# Editing a minibinder against a bacterial response regulator

A phenylalanine on a leucine-rich helix marked the binding site on the target, a response regulator from Hyphomicrobiales. Beside that helix ran a loop with two prolines. The binder was an 81-residue miniprotein. All structures and effects below came from computational prediction, and real binding may differ.

Target sequence: MGSGITTVVDGDETVRALIIEDETLIAFLLEETLESMGYTELKVAATQAEAVRLAREFPPALVTTDVRLLAGCGIDAALAICAERPVPVVFVTGNATRVRRRILEPVIVEKPFSPEALAPAIERARASPGLRPAIASV

Starting binder: MSEETERLLESYLRLAEENPDAEYNLRIALKRPGSSVWEVYPEDDDTLFTADQAIFDLEAARRLALKEGMDLEVRLVRKEQ

Predicted starting complex, target first:
Amino acid sequence: MGSGITTVVDGDETVRALIIEDETLIAFLLEETLESMGYTELKVAATQAEAVRLAREFPPALVTTDVRLLAGCGIDAALAICAERPVPVVFVTGNATRVRRRILEPVIVEKPFSPEALAPAIERARASPGLRPAIASV
Amino acid sequence: MSEETERLLESYLRLAEENPDAEYNLRIALKRPGSSVWEVYPEDDDTLFTADQAIFDLEAARRLALKEGMDLEVRLVRKEQ
């Protein structure tokens, strides 16, 4: 009936995070905070197209994203990424209303953010990877 | 980063540390060497910061500017009331 040794569940042990943010200071704040939490392979994407490309080339274990980008939308980037491979997503934004209109039960950290708010948000996102679009009733 | 900017930043950090219950308007502007473009944070002029948030962002801006050789301008204004 199989081996007598309890095996560790196979899974992705990646420490990779993708940060979707076009403001240099905010991206830096997120990099430092996530690194302190053990995400040692960090990628930053400033545009929607770059985010989707990086997620394909370097599949992340966590995505954080703003909503408005100079070139594109972070909600659309996160939806595209999760359509290919569900991942934990945290929205770091000043526009929580826009996220809640588009995403069912999103994990949101409002700007200006703190590390104390980010850590529990990440744990909630990790408990429910992926995104489900919010569908307005007819 | 100039000695004058460092002194100003230290005075703002002290202001926020000494007034932990106040709210603040914060402006941080960063420019890479050789660029003509300033990145201004936050985007929304009306964003209010707690003392802890202002300290966190100001210290990070200092570290970033030193690391990347960027020009840095800062302003912190205590919100009355």
């Amino acid at each position: 009936m199989g081996s007598g040794i309890t095996t560790v569940v196979d899974g992705d042990e990646t420490v990779r995070a993708l940060i979707i943010e076009d403001e240099t200071l905010i991206a830096f704040l997120l990099e430092e905070t996530l690194e302190s939490m053990g995400y040692t392979e960090l990628k930053v994407a400033a545009t929607q197209a770059e985010a989707v490309r990086l997620a394909r080339e370097f599949p992340p274990a966590l995505v954080t994203t703003d909503v408005r980008l100079l070139a594109g939308c972070g909600i659309d980037a996160a939806l595209a990424i999760c359509a290919e491979r569900p991942v934990p997503v945290v929205f770091v934004t000043g526009n929580a209303t826009r996220v809640r209109r588009r995403i069912l039960e999103p994990v949101i950290v409002e700007k200006p953010f703190s590390p104390e708010a980010l850590a529990p948000a990440i744990e909630r996102a990790r408990a429910s990877p992926g995104l489900r679009p919010a569908i307005a009733s007819v | 980063m100039s000695e004058e900017t460092e002194r100003l930043l230290e005075s703002y950090l002290r202001l926020a540390e000494e007034n932990p219950d106040a709210e603040y308007n914060l402006r941080i502007a960063l420019k890479r060497p050789g660029s003509s473009v300033w990145e201004v944070y936050p985007e929304d002029d009306d964003t209010l910061f707690t003392a802890d948030q202002a300290i966190f962002d100001l210290e990070a801006a200092r570290r970033l500017a030193l690391k990347e050789g960027m020009d840095l301008e800062v302003r912190l204004v205590r919100k009355e009331q």

The binder's second helix lay across the target's Leu25, Phe28 and Leu29, with a salt bridge to Glu32. Its strands met the target's Thr24, Leu25 and Ile26, and one of its loops reached Pro112. Each design was made from, and compared with, the best so far, called the template. Edited residues always belong to the binder, and their contact partners to the target.

## L30E + F49R

Leu30, on the first strand, grazed the target's Leu25, while Phe49, in a loop, rested on Pro112. Charging both was predicted to weaken binding sharply. Glu30 and Arg49 kept those partners, but charged groups probably suited the nonpolar surfaces poorly.

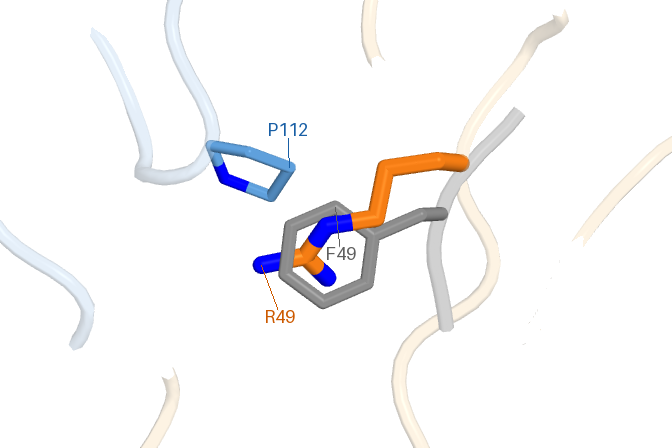
F49R beside Pro112, with the old side chain in gray, the new one in orange and target residues in blue. Here and below, any dashes link polar atoms that lie close in one sampled model; the text counts only contacts that most of the models share.

## F49W + Q53K

Phe49 shared the target's Pro112 with Gln53, a second-helix residue that also hydrogen-bonded to the proline's backbone. This pair of edits was predicted to weaken binding. Trp49 found no lasting contact and Lys53 bonded to the backbone of Phe113 instead, so leaving the proline less covered was a plausible cause.

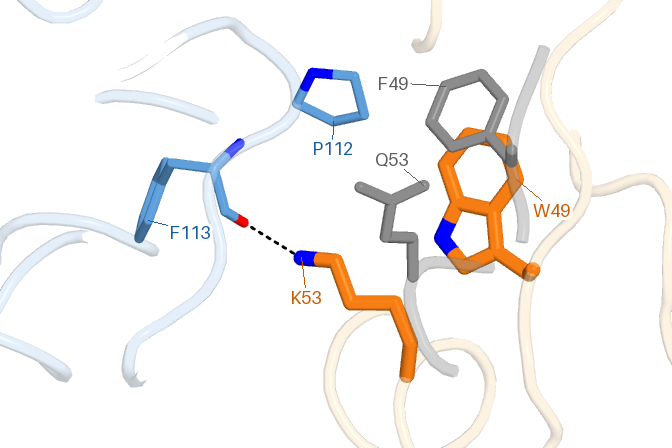
Q53K and F49W near the target's Pro112 and Phe113.

## S36D

Ser36 sat in a loop with no consistent target contact. Aspartate there was predicted to strengthen binding, and the design became the template. Asp36 made no lasting contact either, leaving the gain unexplained.

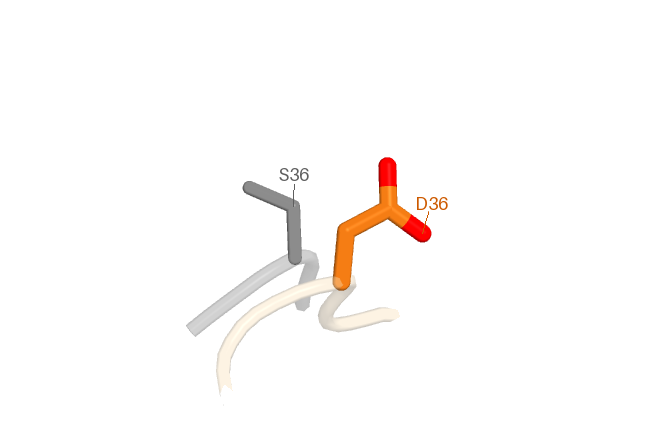
S36D, with no target residue close enough to show.

## V37E + D57H

Val37 lay in a loop off the interface, and Asp57, on the second helix, only brushed the target's Leu29 and Pro112. Predicted binding strengthened, and both edits were carried forward. Glu37 stayed clear, while His57 settled against both residues and the binder's Gln53 gained a hydrogen bond to Ser114. A ring probably suited this nonpolar gap better than a carboxylate, though neither edit was tested alone.

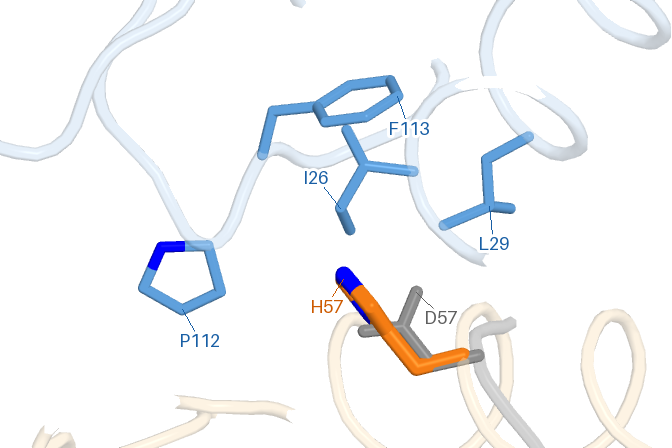
D57H among the target's Ile26, Leu29, Pro112 and Phe113.

## F49I + L64A

Phe49 covered the target's Pro112, and Leu64, on the second helix, spanned Thr24, Leu25 and Phe28. The smaller side chains were predicted to weaken binding greatly. Ile49 still met the proline, but Ala64 reached only Phe28, suggesting a costly loss of hydrophobic packing.

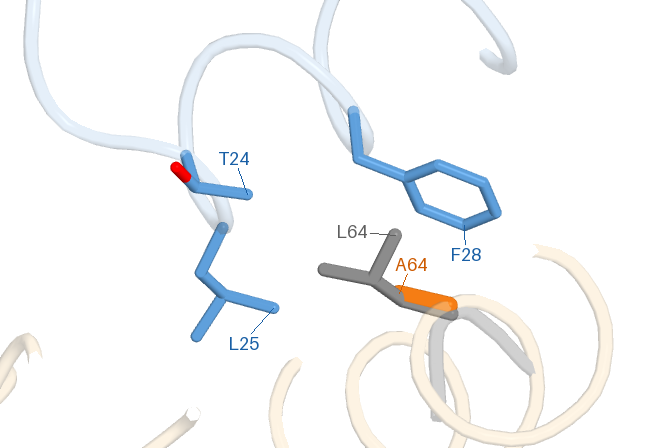
L64A facing the target's Thr24, Leu25 and Phe28.

## F49A + L64N + K67I

Phe49 and Leu64 were changed again, along with Lys67, which skimmed the target's Phe28 from the second helix. Much weaker binding was predicted. Ile67 leaned on Phe28, but Ala49 hardly reached Pro112 and Asn64 lost Thr24 and Leu25. The new contact apparently could not offset those losses.

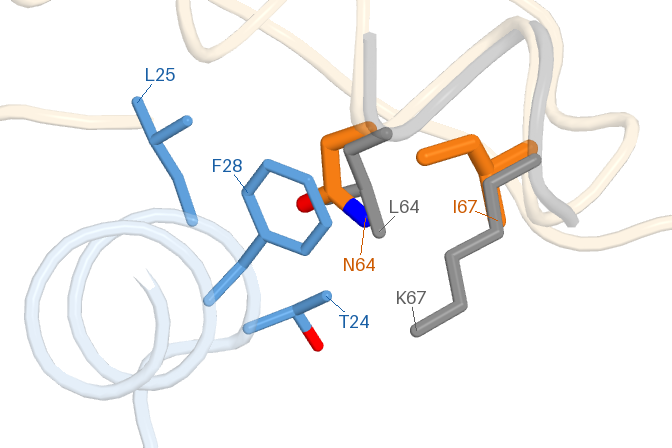
L64N and K67I near the target's Thr24, Leu25 and Phe28.

## L48T

Leu48, in a loop, made glancing contact with the target's Pro112. Threonine left predicted binding essentially unchanged and was not adopted. Its contact was equally faint, as might be expected at the rim of an interface.

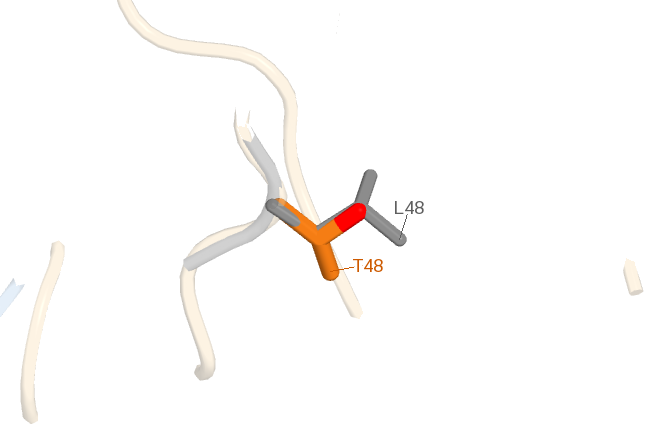
L48T, with no target residue within drawing distance.

## F56L + A60S + L64N

Along the second helix, Phe56 touched the target's Leu29, Phe113 and Pro115, Ala60 touched Leu29, and Leu64 covered Thr24, Leu25 and Phe28. Together the edits were predicted to weaken binding severely. Leu56 kept its partners, and Ser60 and Asn64 both hydrogen-bonded to Glu32, but Asn64 again lost Thr24 and Leu25. Polar bonds seemed a poor trade for nonpolar packing.

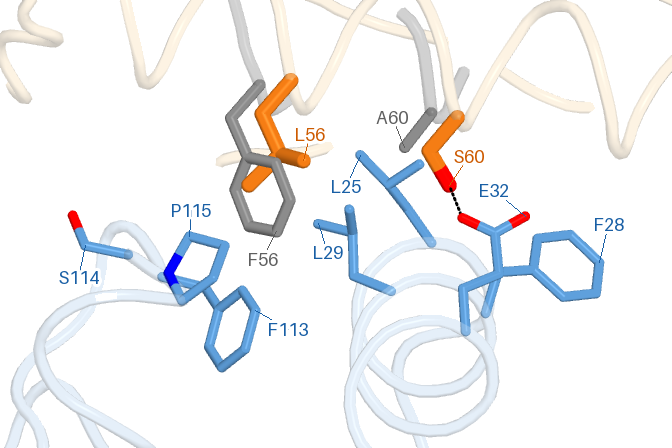
F56L and A60S near the target's Phe28, Leu29, Glu32 and Pro115.

## T47S + A60V

Thr47, in a loop, lay against the target's Pro112, and Ala60 against Leu29. The model predicted a large weakening of binding. Ser47, lacking threonine's methyl group, let go of the proline, while Val60 added Phe28. Either the lost contact or crowding by the branched valine could have been responsible.

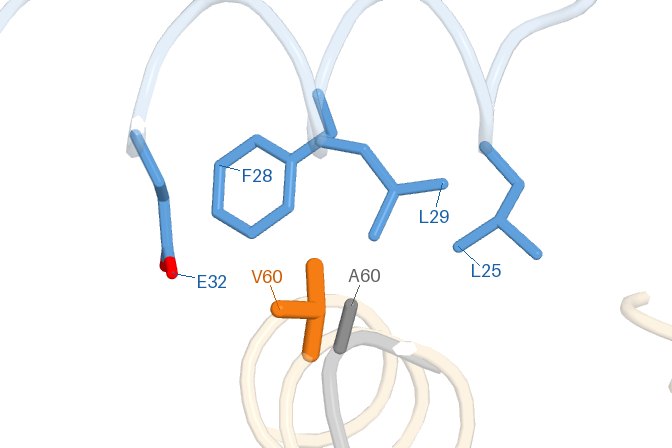
A60V beside the target's Leu25, Phe28, Leu29 and Glu32.

## R63E + L64Y

Arg63, on the second helix, lay along the target's Phe28 and formed the salt bridge to Glu32, while Leu64 covered Thr24, Leu25 and Phe28. Binding was predicted to weaken substantially. Tyr64 retained all three partners, but Glu63 put a negative charge next to Glu32, probably turning attraction into repulsion.

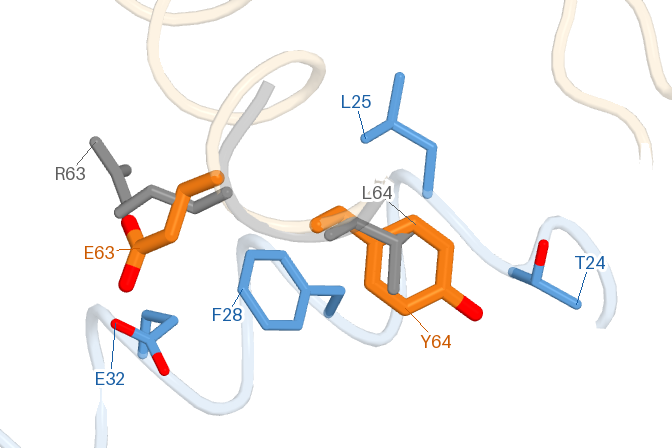
L64Y and R63E near the target's Thr24, Leu25, Phe28 and Glu32.

## L48Y + L66E

Leu48 grazed the target's Pro112, and Leu66, on the second helix, had no regular partner. Predicted binding stayed about level, and the template was retained. Tyr48 likewise only skimmed the proline and Glu66 stayed clear, so both positions appeared peripheral.

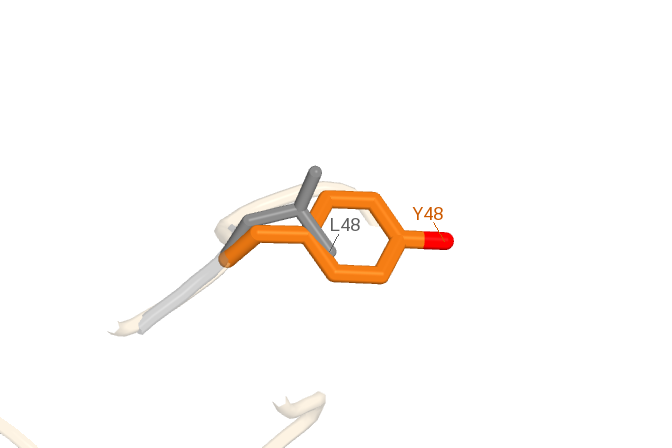
L48Y, with no target residue near enough to appear.

## Q53A + F56A + L76M

Gln53 hydrogen-bonded to the target's Pro112 backbone and Ser114, Phe56 touched Leu29, Phe113 and Pro115, and Leu76, on the third strand, lay off the interface. These edits were predicted to strengthen binding, and all three entered the template. Ala53 bonded to Ser114 through its own backbone, Ala56 kept only Pro115, and Met76 stayed clear. The binder's Leu30 also closed on Leu25. Smaller side chains may have let the helix seat better, although no edit was isolated.

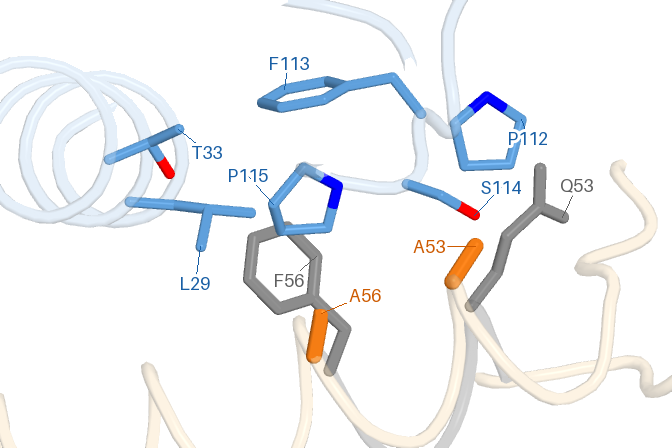
F56A and Q53A near the target's Leu29, Pro112, Phe113, Ser114 and Pro115.

## S11E + V40T

Ser11, on the first helix, had no target partner, and Val40, on the second strand, lightly brushed Glu23. The edits made no appreciable difference to predicted binding and were dropped. Glu11 and Thr40 remained just as marginal to the interface.

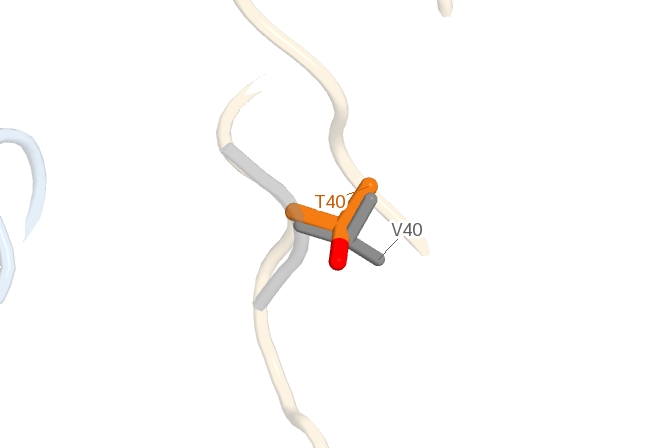
V40T, with no target residue in drawing range.

## Y41F + A56T + K67E

Tyr41, on the second strand, rested against the target's Glu23, Leu25 and Ile26. Ala56 touched Pro115, and Lys67 grazed Phe28. The combination was predicted to weaken binding markedly. Phe41 kept its partners, Thr56 added Leu29, and Glu67 met Phe28 but lay near Glu32. The binder's Leu30 slipped off Leu25. Charge repulsion, added bulk or the missing tyrosine hydroxyl could each have contributed.

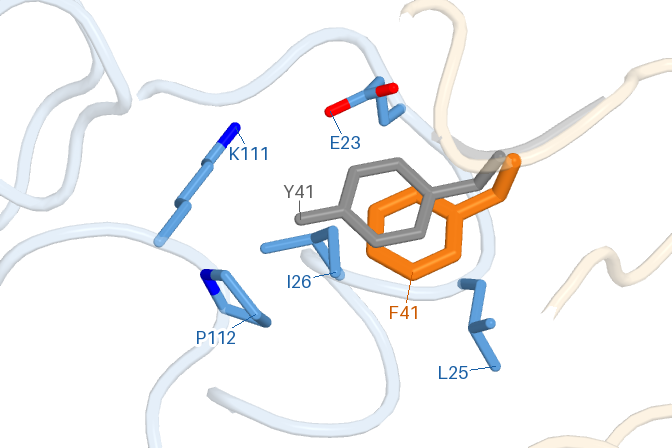
Y41F beside the target's Glu23, Leu25 and Ile26.

## H57Y + R63Y

His57 sat against the target's Leu29 and Pro112, while Arg63 engaged Phe28 and Glu32. Two tyrosines were predicted to weaken binding considerably. Tyr57 extended its reach to Ile26 and Phe113, but Tyr63 kept only Phe28, making the lost salt bridge the leading suspect.

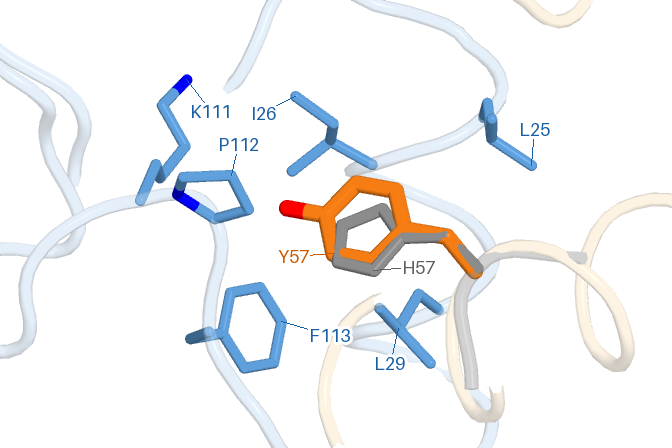
H57Y among the target's Ile26, Leu29, Pro112 and Phe113.

## R63Y

Here only Arg63, the partner of the target's Phe28 and Glu32, was replaced. That single edit was predicted to weaken binding drastically. The binder adopted a different pose, with Tyr63 against Leu29 and Pro115. The arginine therefore seemed to help hold the helix in register, and its loss could have accounted for the previous result.

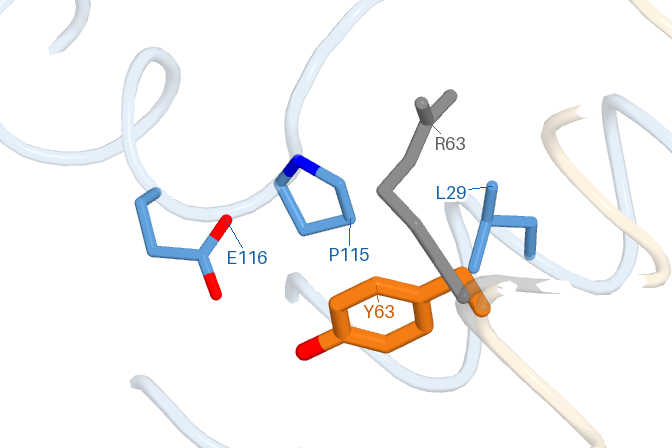
R63Y near the target's Leu29, Pro115 and Glu116, with the old binder laid onto the new pose.

## L30I + A61Q

Leu30 pressed against the target's Leu25, which Ala61, on the second helix, just reached. Far weaker binding was predicted, and the model could not place the binder reliably, so no new contacts could be read. A long polar glutamine or a differently branched isoleucine may have disturbed the fit around Leu25.

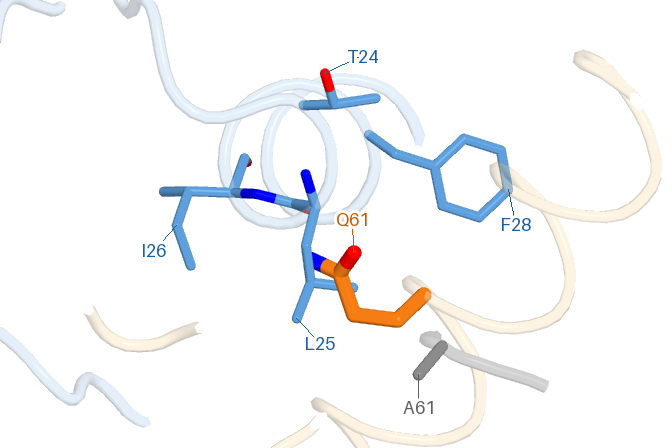
A61Q near the target's Thr24, Leu25, Ile26 and Phe28, with the variant laid onto the earlier design's pose.

## R7E + A22G + A53F

Arg7, on the first helix, and Ala22, in a loop, lay off the interface, while the backbone of Ala53 bonded to the target's Ser114. Predicted binding weakened steeply. Phe53 lay against Pro112 and Ser114 without that bond, perhaps propping the helix away. Glu7 and Gly22 found no partners but could have affected the fold.

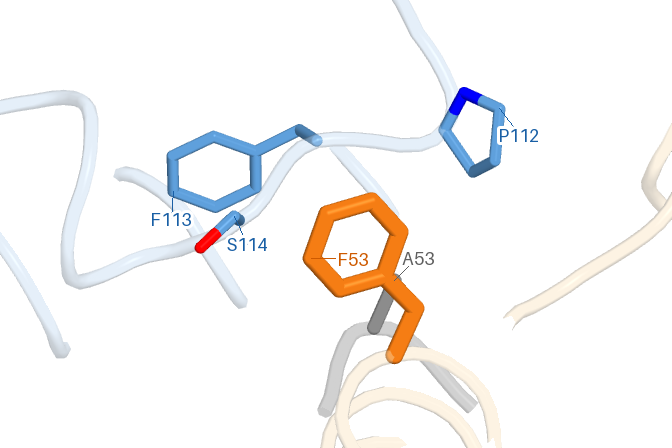
A53F beside the target's Pro112, Phe113 and Ser114.

## R32I

The binder's Arg32, in a loop, made passing contact with the target's Thr24. Isoleucine was predicted to leave binding much as it was, and the template stood. Ile32 lost the contact, which had apparently contributed little.

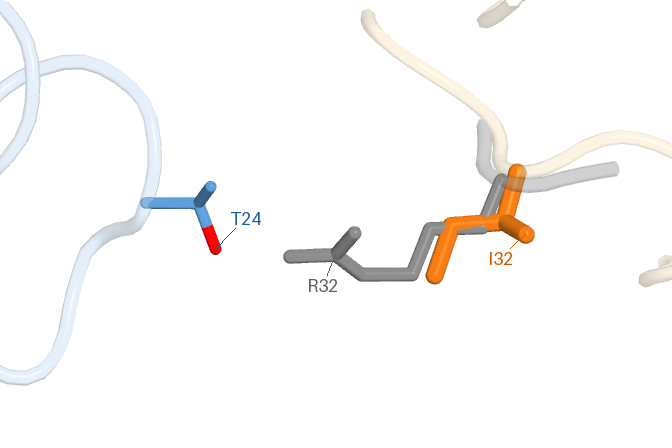
R32I near the target's Thr24.

## The resulting binder

The best design carried S36D, V37E, Q53A, F56A, D57H and L76M. It had a confidently modelled interface and was predicted to bind far more strongly than the starting binder.

Final binder: MSEETERLLESYLRLAEENPDAEYNLRIALKRPGSDEWEVYPEDDDTLFTADAAIAHLEAARRLALKEGMDLEVRMVRKEQ

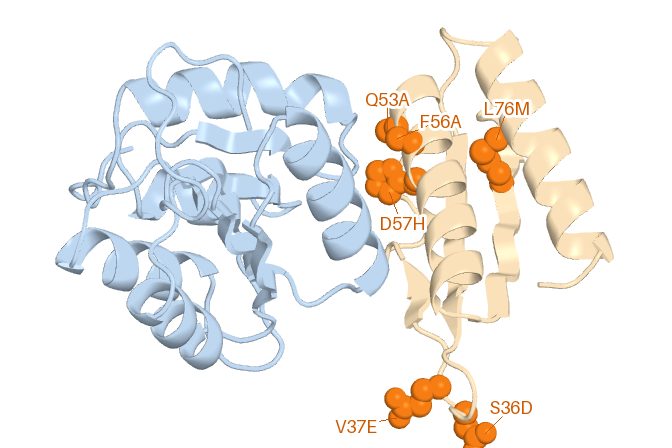
The final complex, with the target in pale blue, the binder in pale orange and side chains that differ from the start as orange spheres.

## What the predictions favored

On the target's helix, the predictions favored nonpolar cover, with the binder's Ile28, Leu30, Tyr41 and Leu64 around Leu25, and Ala60 against Leu29. Two polar anchors flanked this patch: the binder's Glu39 hydrogen-bonded to Thr24, and its Arg63 paired with Glu32. The arginine had the most direct support, since its replacement was tested alone.

Along the target's loop, the preferred design placed Thr47, Phe49 and His57 around Pro112, with small alanines at binder positions 53 and 56 facing Ser114 and Pro115. Binder position 48 tolerated both smaller and larger side chains.

The predictions argued against acidic residues near the target's Glu32, charges against Leu25 or Pro112, small or polar replacements for the binder's Leu64, and extra bulk at its positions 53, 56, 60 and 61. Most of these cautions came from combined edits, so individual blame remained uncertain. Additional contacts did not reliably improve predicted binding.